The target, a peptidyl-prolyl cis-trans isomerase from Bacillota: MKHPIAKIHTAKGVITVELYPEYAPNTVNSFLWAAREKMYEHRLIKRIVPGFVLQPSYCFFDDKRCDFMLEGEFAANGVENGLKFEKGVVAMAGDGAKEAHGCEFFITLSDEAGERLQGKYAAFGKVIGGYEEVERLEQVETQEVFPEGMGAAKVHQPLQDEYMEKVEVETFGADYPQPQIKYWCK

The starting design, a 68-residue minibinder: MEEDEELEEDLREMVEEAIELMKKKGIKKIKSFDEFIAFFYDYYPAFPDPNFKEILKRMWDLYKEAVK

The site on the target combined strand residues such as Arg47, Phe52, His101 and Phe106, the helical Arg116 and Leu117, and loops spanning Ala93 to Lys98 and Met150 to Lys154. All structures were computed, and every effect reported here reflects the quality of a predicted interface, not a measurement. Below, mutated residues belong to the binder and their contact partners to the target.

The first mutant, Tyr41Arg + Phe47Tyr, altered a residue in the binder's second helix and another in the following loop. Neither had assignable contacts, because the starting design could not be placed reliably on the target. The predicted grip loosened. The mutant was equally hard to place, leaving the cause unknown.

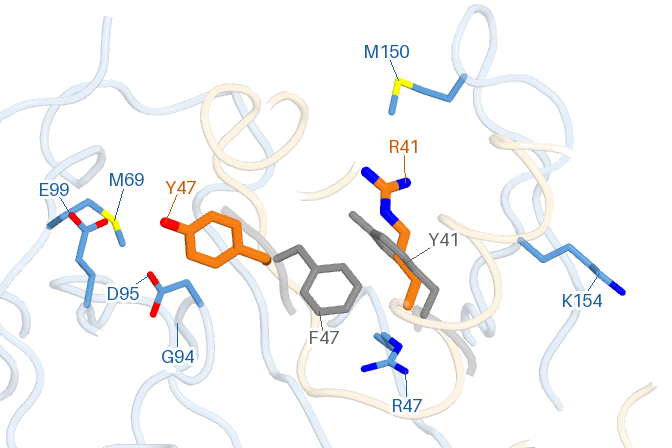
Tyr41Arg + Phe47Tyr with the target's Arg47, Gly94 and Met150; old side chains are gray, new ones orange and target residues blue. Only one of the repeated predictions is pictured each time, with dashes for its possible hydrogen bonds; the discussion ignores those that don't recur across predictions.

Ala46Met lengthened a loop side chain with no known partner. Predicted binding stayed put, and the binder's position remained uncertain.

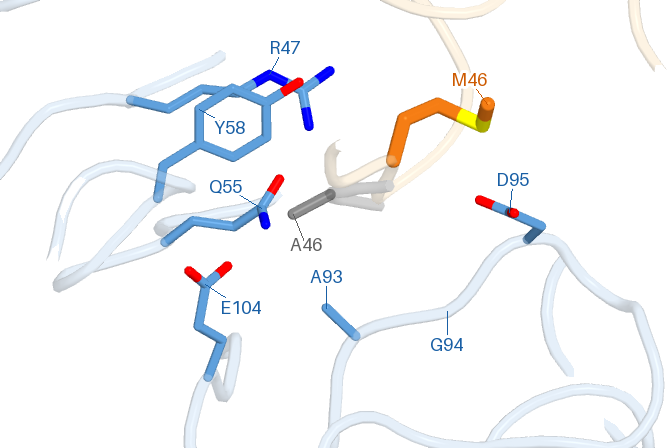
Ala46Met with the target's Ala93, Gly94 and Asp95.

Asp34Glu + Tyr43Asn changed two second-helix residues, again without known contacts. Computed affinity was essentially flat. Glu34 now lay against Ala152 and the backbone of Asn43 hydrogen-bonded to Arg116, but these contacts brought no advantage.

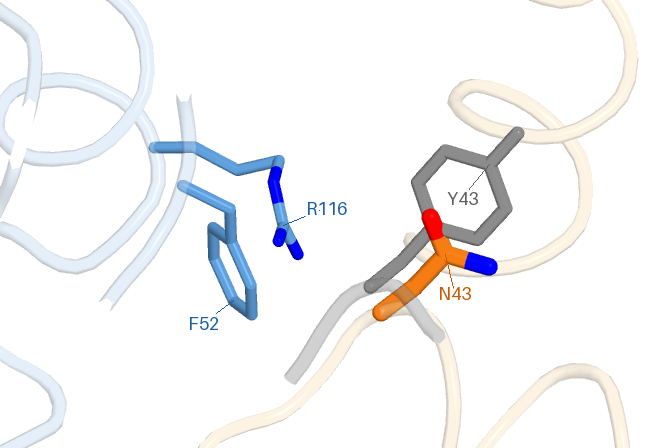
Tyr43Asn with the target's Phe52 and Arg116.

Tyr43Asp + Pro45Glu put acids at the end of that helix and in the loop of the still unplaced starting design. The modelled grip was looser than before. No dependable pose emerged to show why.

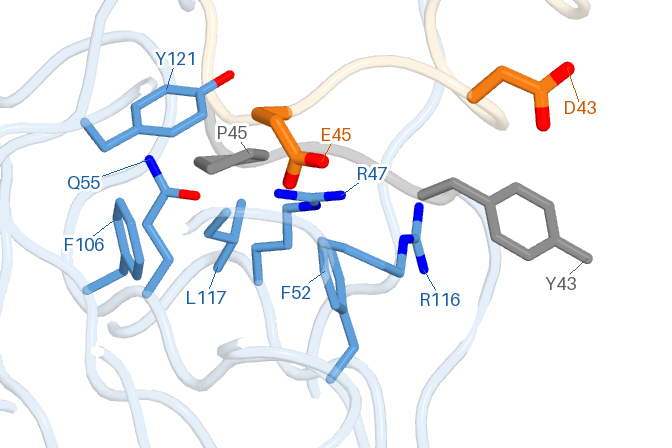
Tyr43Asp + Pro45Glu with the target's Phe52, Phe106, Arg116 and Leu117.

Asp10Asn + Asp34Glu + Pro45Ala changed the first two helices and the loop, all at positions without established partners. The predicted grip neither tightened nor loosened, and the pose stayed unresolved.

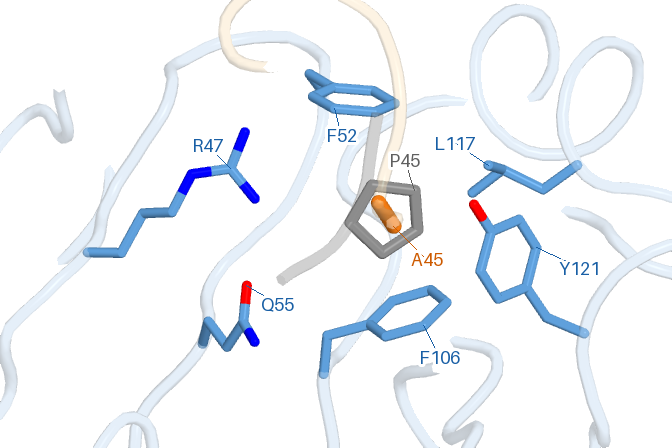
Pro45Ala with the target's Phe52, Phe106 and Tyr121.

Pro48Arg replaced a rigid loop residue, its contacts unknown, with a flexible cation. Predicted binding went down. The proline may have helped shape the loop, but no reliable structure supported that idea.

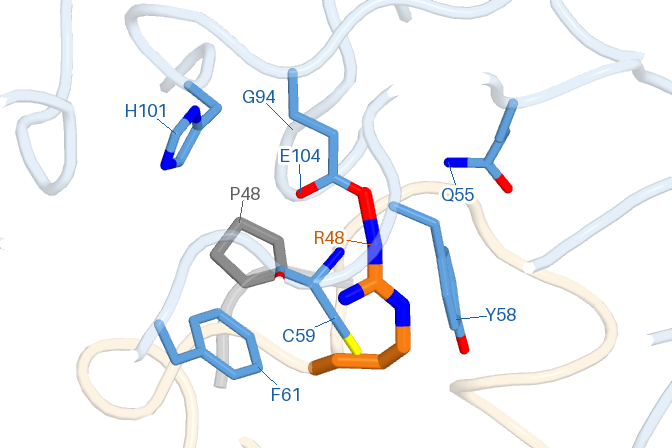
Pro48Arg with the target's Tyr58, His101 and Glu104.

Phe52Tyr added a hydroxyl to a third-helix ring with no defined partner. Computed affinity rose, and this mutant replaced the starting sequence as the best design so far. The binder now had a credible pose, with Tyr52 against Asp95. A more polar ring may have suited that acidic neighbor in this background.

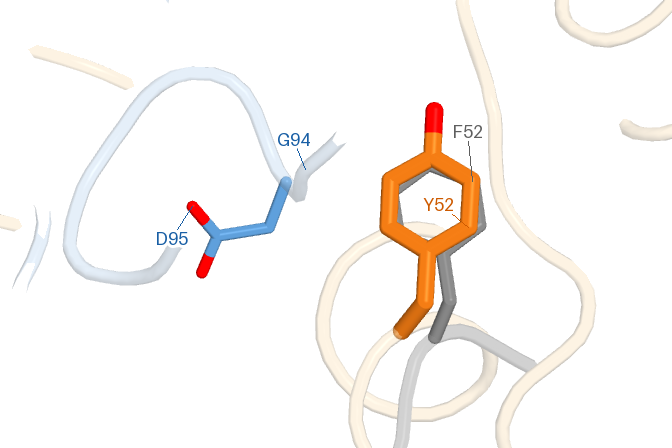
Phe52Tyr with the target's Gly94 and Asp95.

Pro50Glu changed a residue early in the third helix that made no lasting contact. The modelled grip was tighter than before, and the mutation was kept. Glu50 had no steady partner either, but the binder's Lys53 gained a hydrogen bond to the backbone of Gly149. The benefit was probably indirect, through an adjustment of the helix.

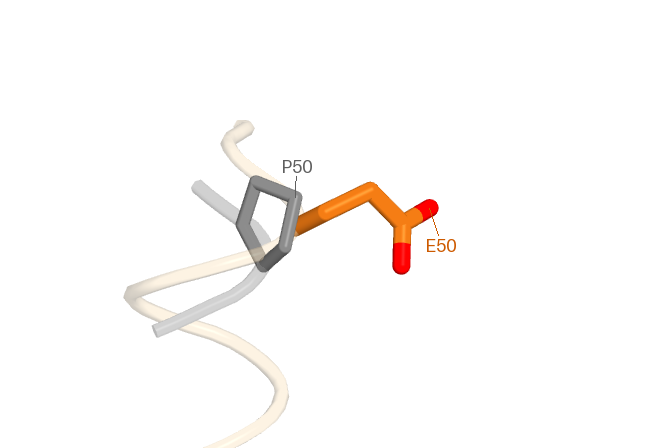
Pro50Glu, with no target residue near enough to be drawn.

Met14Trp + Ala38Gly altered a first-helix methionine resting on Gly96 and Lys120, and a second-helix alanine resting on Ala152. The predicted grip tightened, and both mutations were carried forward. Trp14 retained those partners and added Asp95, while Gly38 only grazed Ala152 and Ala153. The binder's Asp34 gained a backbone-to-backbone hydrogen bond with Ala152, and its Tyr43 and Tyr44 settled against Arg116, although its salt bridges to Lys98 disappeared. A broad indole could cover more of one loop while glycine made room for the other, but their contributions were not separated.

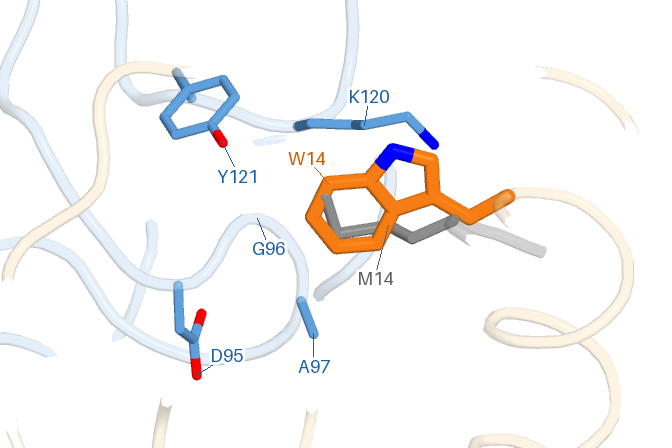
Met14Trp with the target's Asp95, Gly96 and Lys120.

In Tyr43Leu + Ala46Glu, the original tyrosine had lain against Arg116 and hydrogen-bonded to it through the backbone, while the alanine had brushed Ala93 and Gly94. Predicted binding fell sharply. The binder no longer had a trustworthy pose. Losing a ring beside the arginine or forcing a charge against the target's loop could each have been responsible.

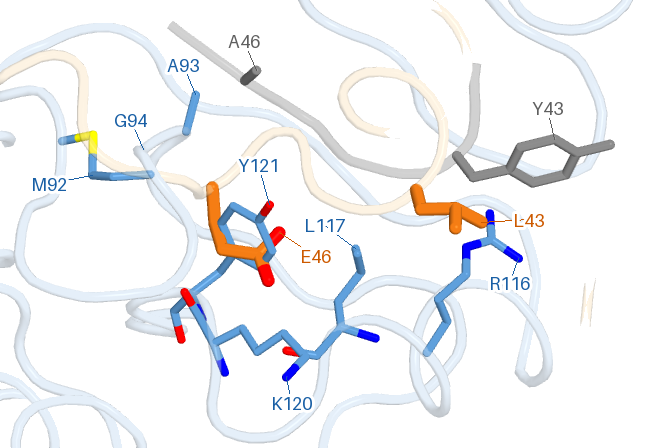
Tyr43Leu + Ala46Glu, overlaid on the earlier design's pose, with the target's Ala93, Gly94 and Arg116.

Lys25Arg + Asp42Asn changed a first-helix lysine paired with Glu112 and a second-helix aspartate loosely touching Arg47, Phe52 and Lys154. Computed affinity declined. Arg25 preserved the salt bridge but came close to the like-charged Arg116. Asn42 gained hydrogen bonds with Arg47 and Lys154, yet the binder's Tyr43 and Tyr44 left Arg116 and its Pro45 left the target's Phe52. Repulsion and lost packing may have outweighed the new bonds.

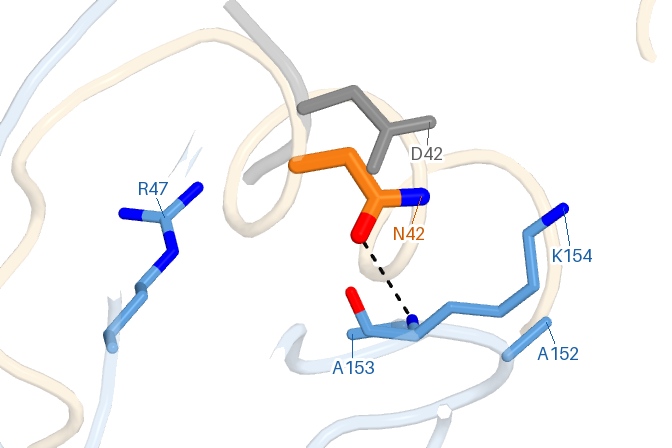
Asp42Asn with the target's Arg47, Ala153 and Lys154.

Tyr41Phe + Ala46Met + Phe47Val revisited the second helix and loop. Tyr41 had lain on Met150 and Ala153, its backbone bonded to Arg47, and Ala46 had grazed Ala93 and Gly94. Phe47 had touched Cys59, Met69 and His101, with a backbone bond to Gly94. The modelled grip was tighter than before, making this the best design so far. Phe41 kept the tyrosine's contacts, Met46 reached Asp95, and Val47 fitted against Ala93, Gly94 and His101 with the backbone bond intact. The loop may have seated better with its bulk redistributed. Ala46Met alone had made no difference in the starting design, so no single mutation could be credited.

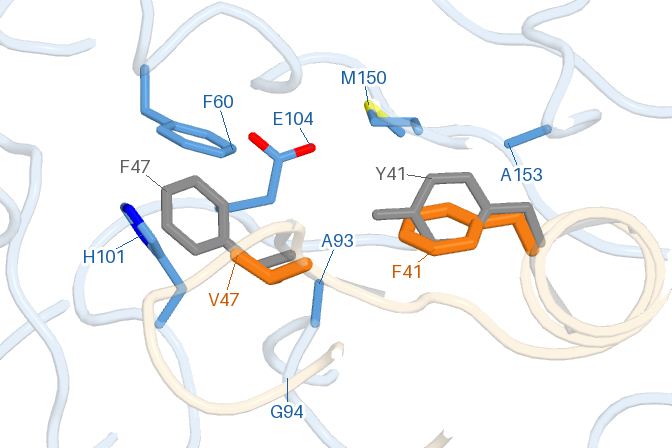
Tyr41Phe + Phe47Val with the target's Ala93, Gly94, His101 and Met150.

Leu7Glu + Asp34Tyr + Val47Ala replaced that valine, a first-helix leucine brushing Ala97 and Lys98, and an aspartate that touched Gly151 and shared a backbone bond with Ala152. The predicted grip loosened greatly. Glu7 found no stable partner, Tyr34 rested on Ala152 without the hydrogen bond, and the binder's Tyr43 lost its packing on Arg116. Ala47 kept the valine's partners, so the damage may have arisen elsewhere, although a methyl group fills less space.

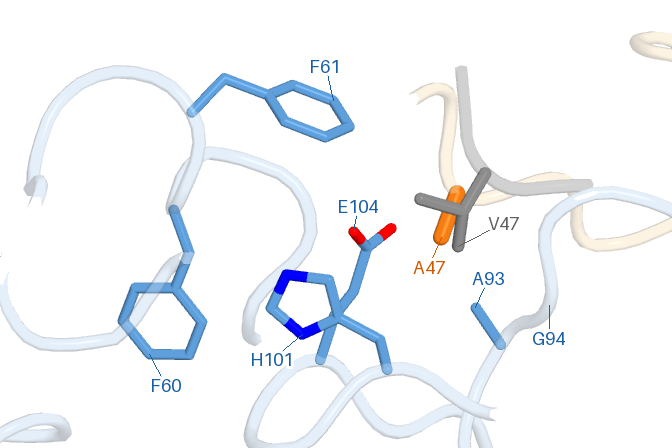
Val47Ala with the target's Ala93, Gly94 and His101.

Glu2Ser + Asp49Ser + Tyr52Phe removed two acids and restored the original ring. Glu2 had no regular partner, Asp49 had lain on Met69 near Asp95 and Glu99, and Tyr52 had by now formed a hydrogen bond to the backbone of Gly149. Predicted binding went up, and all three mutations were kept. Ser2 remained free, Ser49 skimmed Glu99 and Tyr183, and the binder's Phe52 met Met150. Its Asn51 also hydrogen-bonded to Asp95 and touched Glu99. Relief of repulsion between acids was a plausible cause, and the once helpful hydroxyl appeared dispensable in this setting.

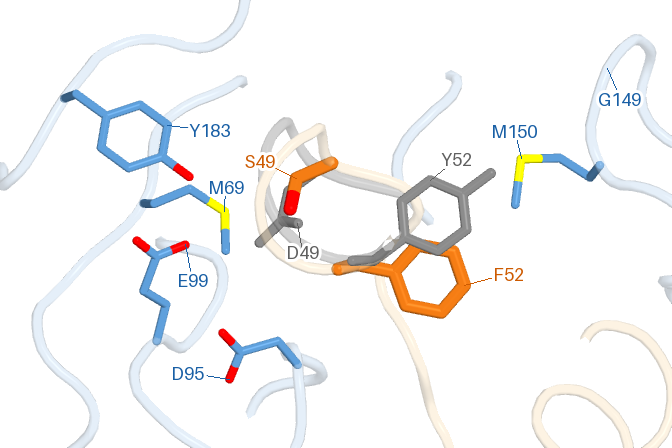
Asp49Ser + Tyr52Phe with the target's Asp95, Glu99 and Met150.

Trp14Gln exchanged the indole covering Asp95, Gly96 and Lys120 for a smaller amide. Computed affinity dropped steeply. Gln14 hydrogen-bonded to the backbone of Gly96 but lost the packing, while the binder's Tyr44 slipped off Leu117 and Tyr121, and its Met46 off Asp95. This single mutation suggested that the large ring both covered the target and supported neighboring contacts.

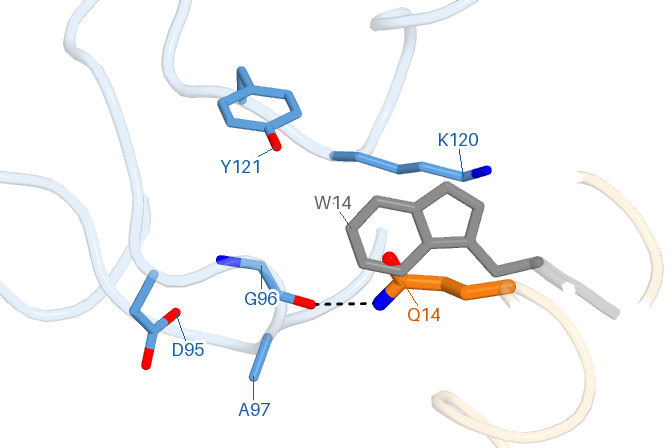
Trp14Gln with the target's Asp95, Gly96 and Lys120.

Phe33Leu + Tyr43Asn changed a second-helix phenylalanine with no steady target contact and the tyrosine lying on Arg116. The modelled grip was far looser than before. Asn43 kept the backbone bond but not the packing, and the binder lost its contacts from Trp14 to Lys120 and from Lys25 to Glu112. Leu33 remained out of contact, so any effect it had probably came through the binder's fold.

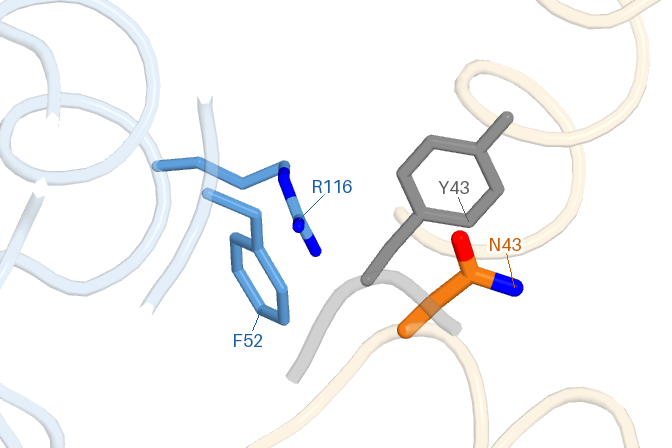
Tyr43Asn with the target's Phe52 and Arg116.

Glu13Asp shortened a first-helix acid that had no lasting partner. The predicted grip was about the same, and the mutation was not kept. Asp13 likewise stayed clear of the target, which probably explained the tolerance.

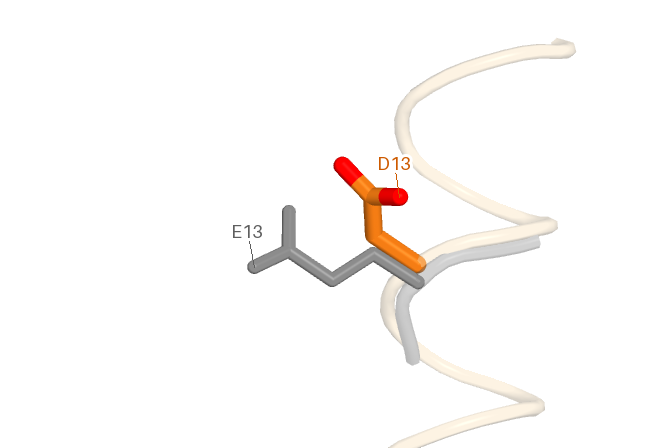
Glu13Asp, with no target residue within drawing distance.

Tyr43Asn + Met59Lys paired replacement of the ring on Arg116 with a change at a third-helix methionine lacking target contacts. Predicted binding went down. Lys59 hydrogen-bonded to the backbone of Gly96, but Asn43 again kept only its backbone bond, and the binder's Tyr44 left Leu117 and its Pro45 left the target's Phe52. The recurring pattern implicated the tyrosine, although it was never mutated alone.

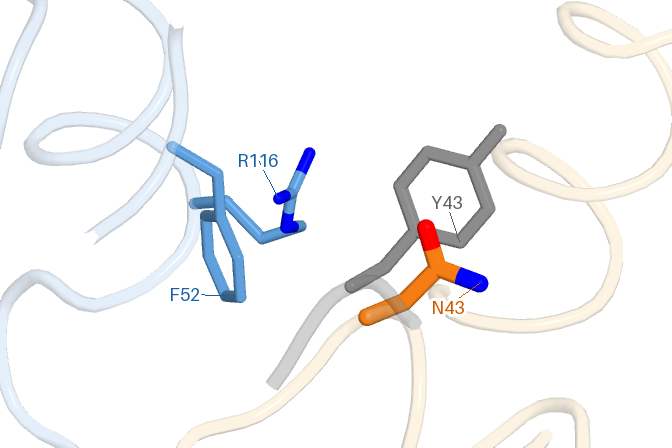
Tyr43Asn beside the target's Phe52 and Arg116.

The best design overall was the one reached with Glu2Ser + Asp49Ser + Tyr52Phe. It had a confident interface and far stronger predicted binding than the start.

Its sequence: MSEDEELEEDLREWVEEAIELMKKKGIKKIKSFDEFIGFFFDYYPMVPSENFKEILKRMWDLYKEAVK

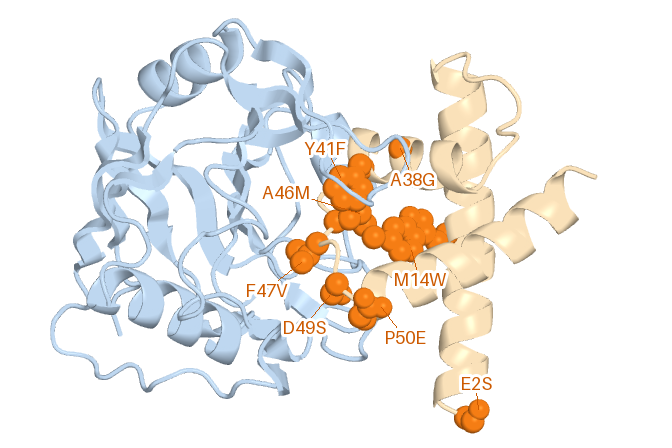
The final complex, with the target pale blue, the binder pale orange and side chains differing from the start as orange spheres.

The predictions favored a binder whose loop carried compact nonpolar residues into the site. Its Pro45 sat among the target's Phe52, Ala93, Phe106, Leu117 and Tyr121, and its Val47 against His101, both forming backbone bonds with Gly94. Large side chains flanked them: Trp14, the best-supported choice, over the target's Asp95, Gly96 and Lys120; Met46 on Asp95; Tyr43 and Tyr44 on Arg116; and Phe41 and Phe52 on Met150. The binder's Asp34 bonded through its backbone to Ala152, with the small Gly38 nearby. Salt bridges joined its Glu17, Lys25 and Asp42 to the target's Lys120, Glu112 and Lys154, respectively.

The predictions disfavored trading the ring at binder position 14 for a small polar group. Less certainly, because the mutations came in combinations, they argued against losing the ring at 43, placing acids at 45, 46 or 49, and crowding the target's Arg116 with another positive charge.